# A nanobody against the helical face of an Ltp family lipoprotein

The surface that this nanobody came to cover, on a bacterial Ltp family lipoprotein, was made of helices and the short loops between them. It mixed aromatic side chains with serines, glutamines and a few charged residues.

The target sequence, possibly one domain of the protein: DHTPLGNSSSSSKESSSNTNNTSSTFSQQQALRSAETYLKYSAFSKKGLINQLEFEGFSNSDATYAAEHCGADWNEQAFKCAQSYLLYSSFSYKGLVDQLKFEGFTSSQAEYGASKAYK

The starting nanobody: QVKLEESGGGLVQAGGSLRLSCAASGRTSGINEMGWFRQTPGKERELVAAIGIRRRSTHYADSVKGRFTISRDNAKSTVYLQMNSLKPEDTAVYYCAAVDFLEREAYWGPGTQVTVSS

The predicted pose of the binder on its target:
């Protein structure tokens, strides 16, 4: 337990002990809720989601926490992103892979997404 | 359903500028991305620029980077394409498009002609 404050008895967040595990802070939970909302309405790479959260004012550490705990499958995100591009544009296969890498997906994620969508 | 209307096209001398507007109306709450595409006769439409509505992202075709800027005004449900340093090869019909992520639908405007004379 490492509440960040002067440790007054008025805190209602004391729900766990400090064990050097991945317990979350209030700011991390706010970032996570924001990430979940973004993913409901758009597909993101991990890097792209972190960047979006930082733009809203979350620290890098909170944004990274959110991206790591939001439950996203980044391969599936690349697939969803590729599907969106193919809804309204033509791409060569290599062009689609390159576009996904531009969005911040790793090469393997981009290949996964493009190969699954390009059928 | 979503209706897209473009404006701002026309004839311009090489080196000149134009600003295209695309207004979206109808059921726009699910739109998560809008963009501009262009097409010349006998070729497929190609992406020119796209902008996220629900996320801060922009993308540009290599051929227009540094010359074109896409922007949006969410209050007016409108996206803009500022086209500077125009070249004859930019001549095309420019189409606005919008993507509804939840419905998995794409919507297109009727297109506006841009002609760049040499």
């Amino acid at each position: 337990d490492h509440t960040p404050l002067g440790n007054s008895s008025s805190s209602s967040k004391e729900s766990s002990s400090n064990t050097n595990n991945t317990s979350s802070t209030f700011s991390q939970q706010q970032a996570l809720r924001s990430a979940e909302t973004y993913l409901k309405y758009s597909a993101f790479s991990k890097k792209g989601l972190i960047n979006q959260l930082e733009f809203e004012g979350f620290s890098n550490s909170d944004a990274t926490y959110a991206a790591e705990h939001c439950g996203a499958d980044w391969n599936e995100q690349a697939f969803k992103c590729a599907q969106s591009y193919l809804l309204y544009s033509s791409f060569s296969y290599k062009g689609l892979v390159d576009q996904l890498k531009f969005e911040g997906f790793t090469s393997s994620q981009a290949e996964y997404g493009a190969s699954k969508a390009y059928k | 359903q979503v209706k897209l209307e473009e404006s701002g096209g026309g004839l311009v001398q090489a080196g000149g500028s134009l600003r295209l507007s695309c207004a979206a109306s109808g059921r726009t709450s699910g739109i998560n991305e809008m963009g501009w595409f262009r097409q010349t006769p006998g070729k497929e439409r190609e992406l020119v620029a796209a902008i996220g509505i629900r996320r801060r992202s922009t993308h540009y075709a290599d051929s227009v980077k540094g010359r074109f800027t896409i922007s949006r005004d969410n209050a007016k449900s409108t996206v803009y394409l500022q086209m500077n340093s125009l070249k004859p090869e930019d001549t095309a019909v420019y189409y606005c498009a919008a993507v509804d992520f939840l419905e998995r639908e794409a919507y297109w405007g009727p297109g506006t002609q841009v002609t760049v004379s040499s």

Every structure and outcome here was computed, and none was checked by experiment. Numbering runs sequentially along each chain rather than by an antibody scheme. A script chose the mutations, making each mutant from the running best nanobody.

## The CDR loops

The starting design had no reliable pose, so its residues had no assignable partners. The first mutant combined R55N in CDR2 with A97S in CDR3. It underperformed in silico and could not be placed with confidence either.

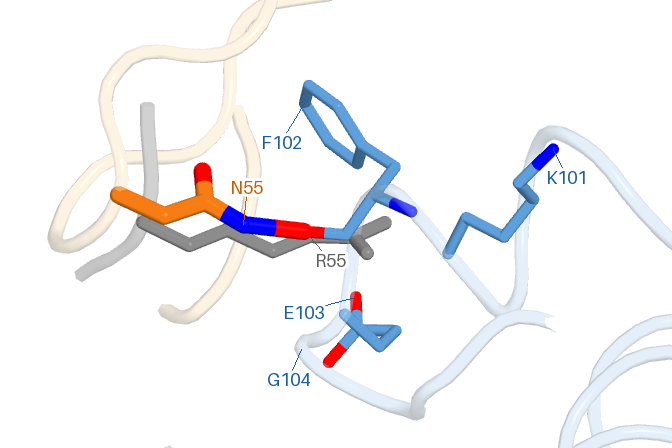
R55N near target F102 and E103, with the old binder laid onto the new pose, the old side chain gray, the new one orange and target residues blue. In every panel, a dashed line is a polar contact in that particular model; the text goes by what most predictions agree on, which may be fewer bonds.

N32D put a negative charge into CDR1. This mutant underperformed the start, and its position remained uncertain.

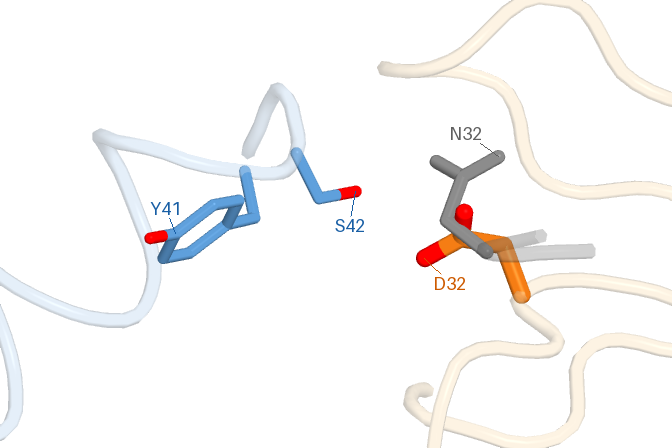
N32D with target Y41 and S42.

R55D reversed a charge in CDR2. It too underperformed, with no dependable contacts to explain why.

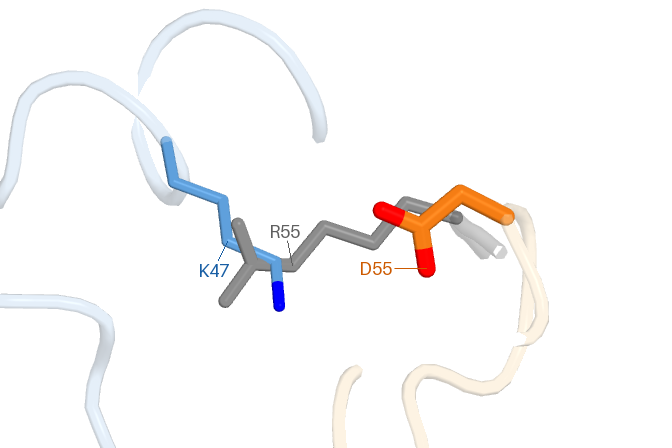
R55D near target K47, with the old binder laid onto the new pose.

R54Q removed a CDR2 charge while L102H made CDR3 more polar. The pair underperformed in silico and left the pose unresolved.

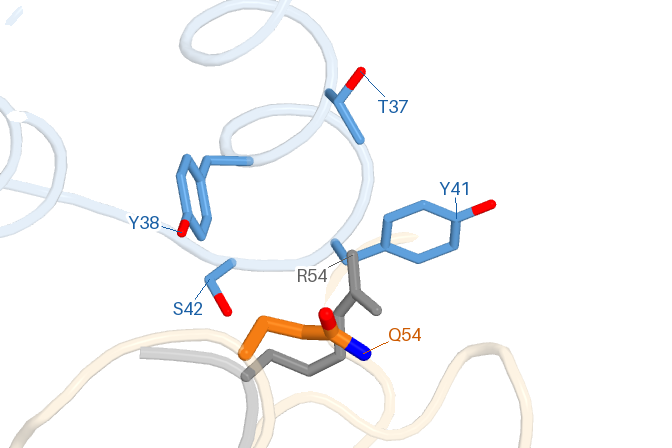
R54Q with target Y38, Y41 and S42.

F101T traded a CDR3 ring for a small polar side chain. The start outperformed this mutant, which also lacked a credible pose.

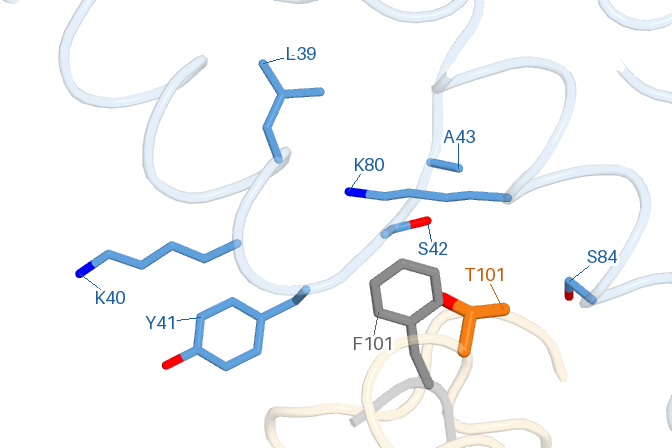
F101T with target Y41, S42, A43 and K80.

R54L, R56Y and F101L replaced two arginines with more hydrophobic residues and made position 101 aliphatic. Together they underperformed, without settling on a site.

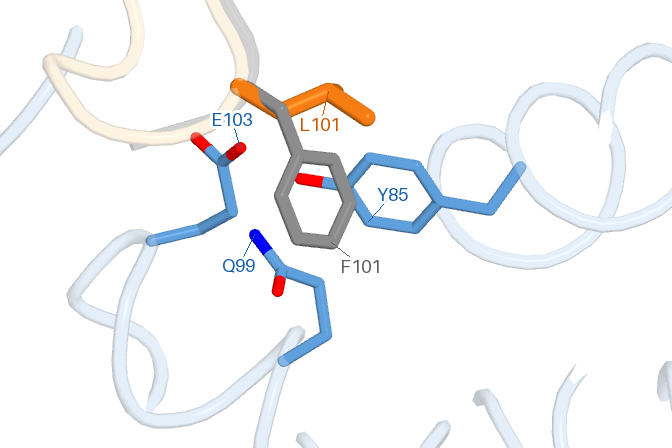
F101L near target Y85, Q99 and E103, with the old binder laid onto the new pose.

N32L, R54S and F101L altered all three loops. Again the mutant underperformed, and its placement was doubtful.

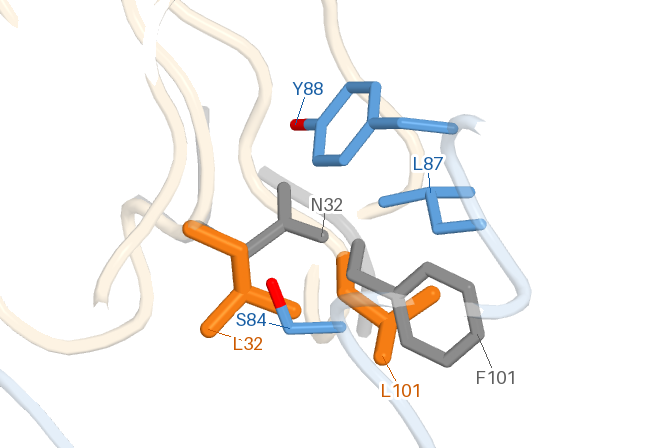
F101L and N32L near target S84, L87 and Y88, with the old binder laid onto the new pose.

E33L, R54Y and L102A removed two charges and shortened a CDR3 side chain. The combination underperformed in silico, and no pose was firm enough to suggest which mutation was responsible.

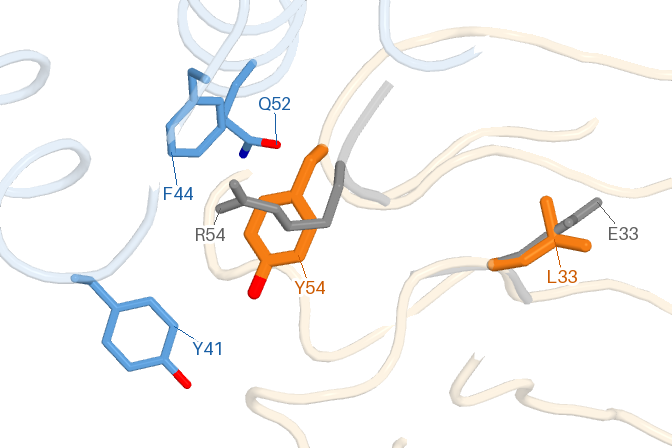
R54Y and E33L near target Y41, F44 and Q52, with the old binder laid onto the new pose.

R56I, F101I and A106G introduced two branched hydrophobic residues and a flexible glycine. This mutant underperformed, still without a clear pose, so the start remained the running best.

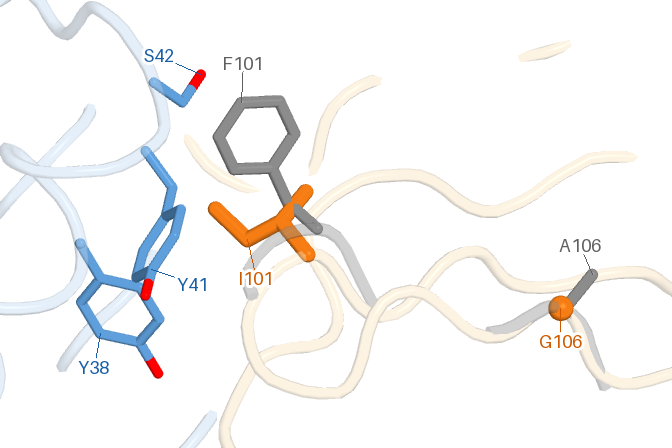
F101I and A106G near target Y38, Y41 and S42, with the old binder laid onto the new pose.

N32D then reappeared alongside F101Y, which added a hydroxyl to the CDR3 ring. The pair outperformed the start in silico and became the running best. A pose now emerged, with binder D32 against target S42 and binder Y101 resting on target Y41, S42, A43 and K80. Since N32D alone had underperformed, the tyrosine presumably mattered, either by itself or together with the aspartate.

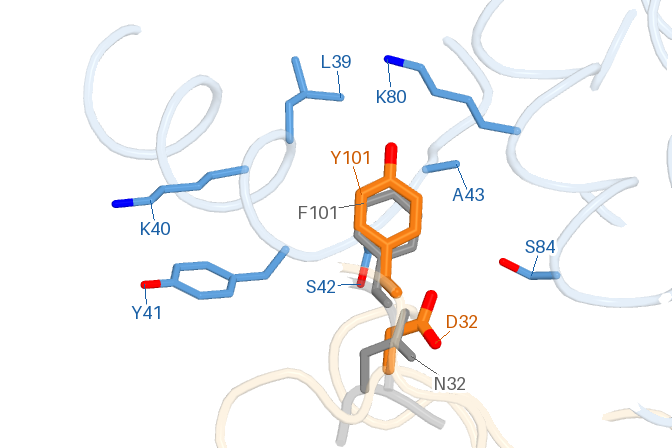
F101Y and N32D with target Y41, S42, A43 and K80.

## Around target Y41, L87 and Q99

The next mutant carried D32N, H59L and R104K. Beforehand, D32 had lain against target S42, H59 had packed against and hydrogen-bonded to target Q99, and R104 had grazed target K80, Q83 and L87. The mutant underperformed the running best. N32 hydrogen-bonded to S42, K104 brushed Q83 and L87, and L59 met target Y85, F91 and Q99 but lacked histidine's hydrogen bond. Elsewhere, binder R55 gained a bond to S42, while binder R54 and A106 lost their packing on target Y38 and L87, respectively. Losing the Q99 bond may have hurt, though no mutation was isolated.

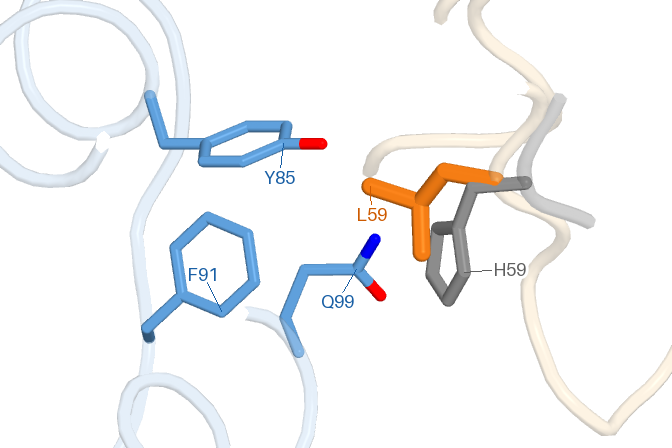
H59L with target Y85, F91 and Q99.

S29G and R54N changed a serine that skimmed target Y41 and an arginine that lay against target Y38 and Y41. This mutant underperformed by a wide margin. The pose became unreliable, perhaps because asparagine could not cover the rings as a long arginine could, or because glycine loosened CDR1.

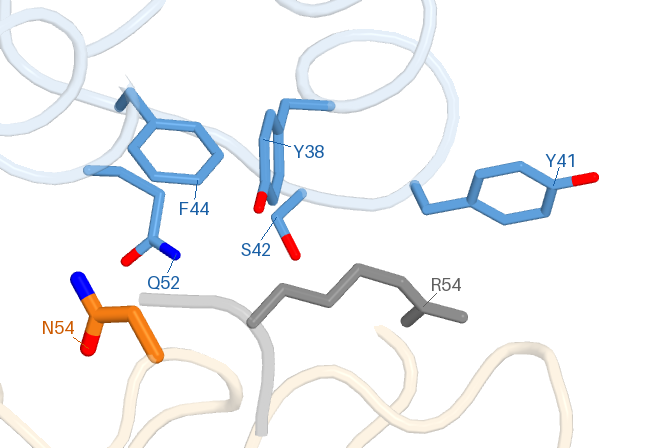
R54N near target Y38, Y41 and F44, with the mutant laid onto the earlier pose.

S29G was also paired with E105F, replacing residues in only light contact with target Y41 and L87, respectively. The running best far outperformed this mutant, whose pose was no longer dependable. Such faint contacts hardly explained the loss. The shared glycine was a suspect, but it was never tested alone.

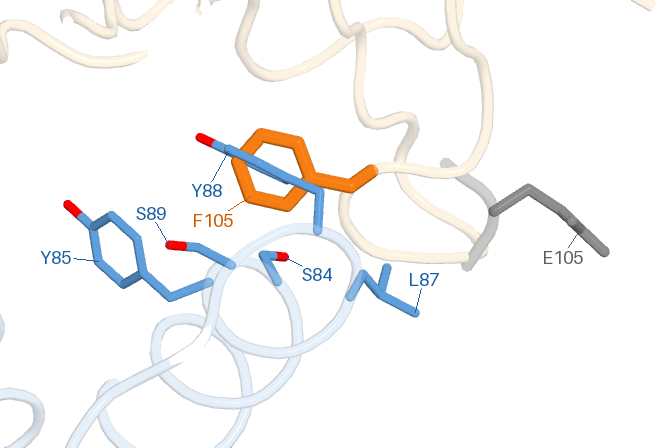
E105F near target L87 and Y88, with the mutant laid onto the earlier pose.

## The target helix bearing Y85 and Y88

E33L, now on its own, removed a CDR1 glutamate that had hydrogen-bonded to target Y88. It outperformed the running best in silico by a large margin and was carried forward. The leucine nestled against target S84, Y85 and Y88, and Y88 now hydrogen-bonded to the backbone of binder G35 and W36. Binder D32 gained a bond to target S84, although packing was lost between binder A106 and target L87 and between binder W108 and Y88.

Burying a carboxylate among aromatic rings had probably been costly, whereas leucine offered a nonpolar surface and let the tyrosine find backbone partners. The same mutation had been part of an underperforming triple mutant earlier, so its value evidently depended on the surrounding sequence.

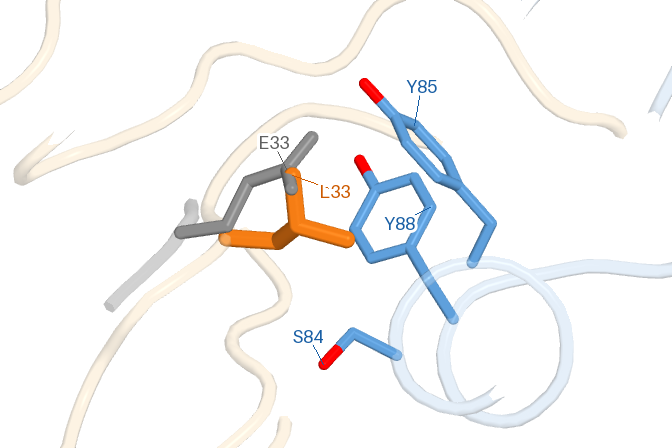
E33L with target S84, Y85 and Y88.

R104L replaced a CDR3 arginine that was by then hydrogen-bonded to target Q83. The mutant roughly matched the running best and was not kept. Leucine only grazed target L87, while binder R55 gained a bond to the backbone of target A43. The Q83 bond therefore seemed dispensable or easily offset.

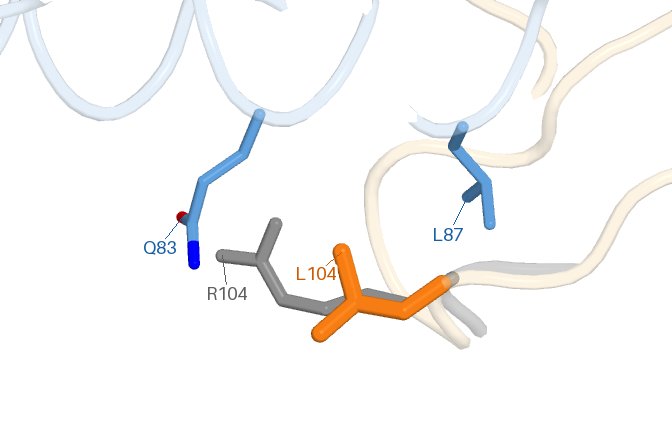
R104L with target Q83 and L87.

## CDR contacts from target Y41 across to Y88

S29D and L102V both concerned target Y41, which the serine had touched lightly and the leucine had packed against. The pair outperformed the running best, and both were retained. D29 and V102 each packed against Y41, binder Y101 extended to target K40, and binder A106 regained target L87. The shorter valine may have let CDR3 sit closer, but the aspartate's fuller contact could equally have been responsible.

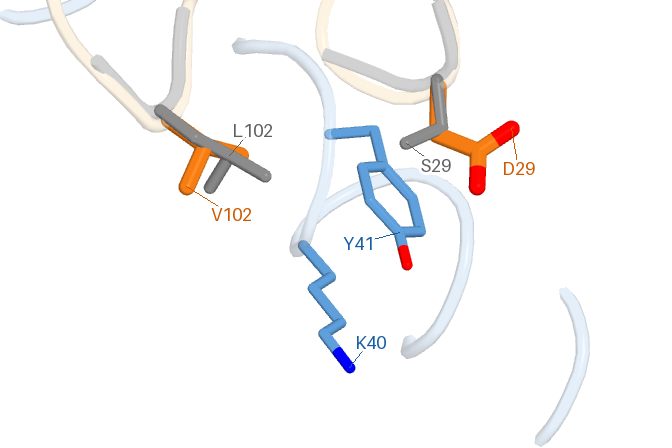
L102V and S29D with target K40 and Y41.

L33F enlarged the side chain seated against target S84, Y85 and Y88. It underperformed heavily in silico. Phenylalanine kept S84 and Y85 but lost Y88, and binder R55 stopped packing against target E103. New contacts from binder A97 to Y88 and from R55 to the target A43 backbone did not compensate. The ring was probably too bulky or rigid for a space that suited leucine.

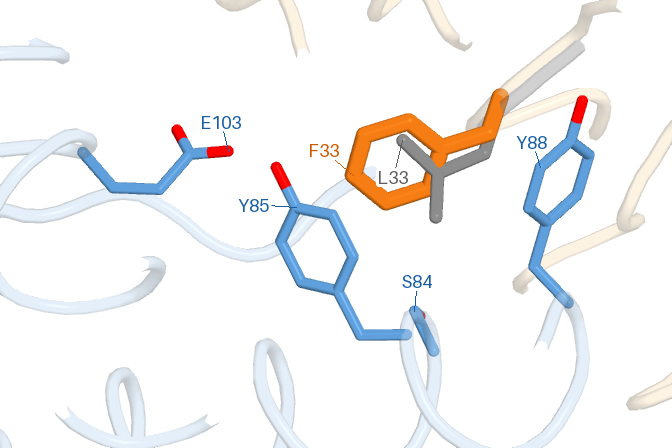
L33F with target S84, Y85, Y88 and E103.

R104Q neutralized an arginine that now made only glancing contact with target K80, Q83 and L87. The result was about level with the running best, which stayed in place. Glutamine lay more fully against L87, but, as with leucine, this position appeared to matter little.

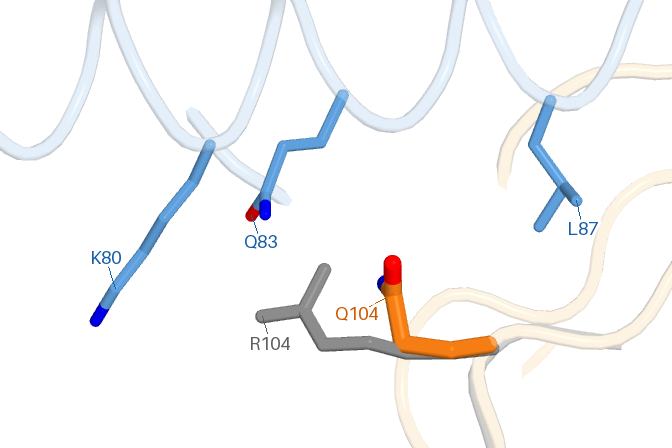
R104Q with target K80, Q83 and L87.

G52S, Y101F and R104Q came together. G52 in CDR2 had had no steady partner, Y101 had covered target K40 through A43 and K80, and R104 had skimmed target K80, Q83 and L87. The mutant outperformed the running best in silico and replaced it. S52 just reached target S42, F101 kept the tyrosine's partners, and Q104 rested on L87. Binder R55 gained hydrogen bonds to target Y85 and the A43 backbone, and binder R54 exchanged target Y38 for F44. Meanwhile, binder D29 lost its packing on target Y41, and binder D32 its bond to target S84.

Because R104Q alone had been neutral, the gain more likely involved G52S, Y101F or the combination. Serine may have steadied CDR2, and the hydroxyl at position 101 was apparently unnecessary in this setting.

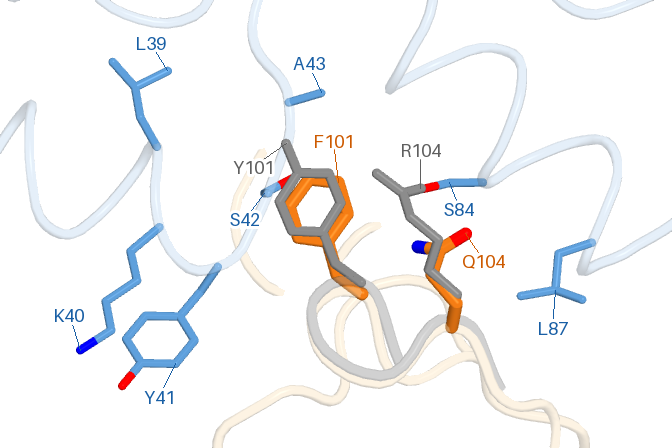
Y101F and R104Q with target K40, Y41, S42, A43 and L87.

## What this surface wants from a binder

That mutant was the overall best and far outperformed the start in silico, with a confidently predicted interface. It carried S29D, N32D, E33L, G52S, L102V and R104Q, with position 101 back at phenylalanine.

The final nanobody: QVKLEESGGGLVQAGGSLRLSCAASGRTDGIDLMGWFRQTPGKERELVAAISIRRRSTHYADSVKGRFTISRDNAKSTVYLQMNSLKPEDTAVYYCAAVDFVEQEAYWGPGTQVTVSS

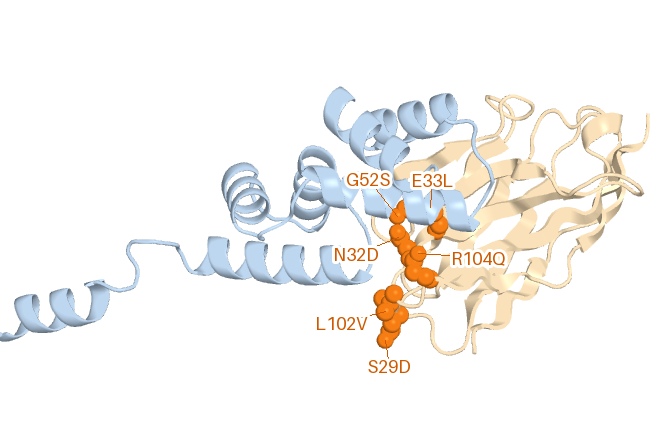
The final complex, with the target pale blue, the binder pale orange and side chains that differ from the start as orange spheres.

The predictions favored a nonpolar enclosure for target Y88, formed by binder L33, F37, L47, A50 and V99, with backbone hydrogen bonds from binder G35, W36 and A49. Position 33 gave the clearest evidence, as leucine was strongly preferred to both glutamate and phenylalanine.

Around target Y41 and S42, the favored designs had an aromatic ring at binder position 101, supported by V102, the long R54 side chain and a hydrogen-bonding D32. CDR2 supplied a polar network, although its contacts were not tested individually. Binder R55 formed a salt bridge with target E103 and bonded to S42, A43 and Y85. Binder R56 bonded to target N51 and Q52, binder S57 to E103, and binder H59 and the T58 backbone to target Q99.

Binder position 104 tolerated arginine, leucine or glutamine. The predictions argued against a glutamate or a bulky ring at 33 and, less certainly because the mutations came in groups, against glycine at 29, a shortened side chain at 54 or the loss of hydrogen bonding at 59.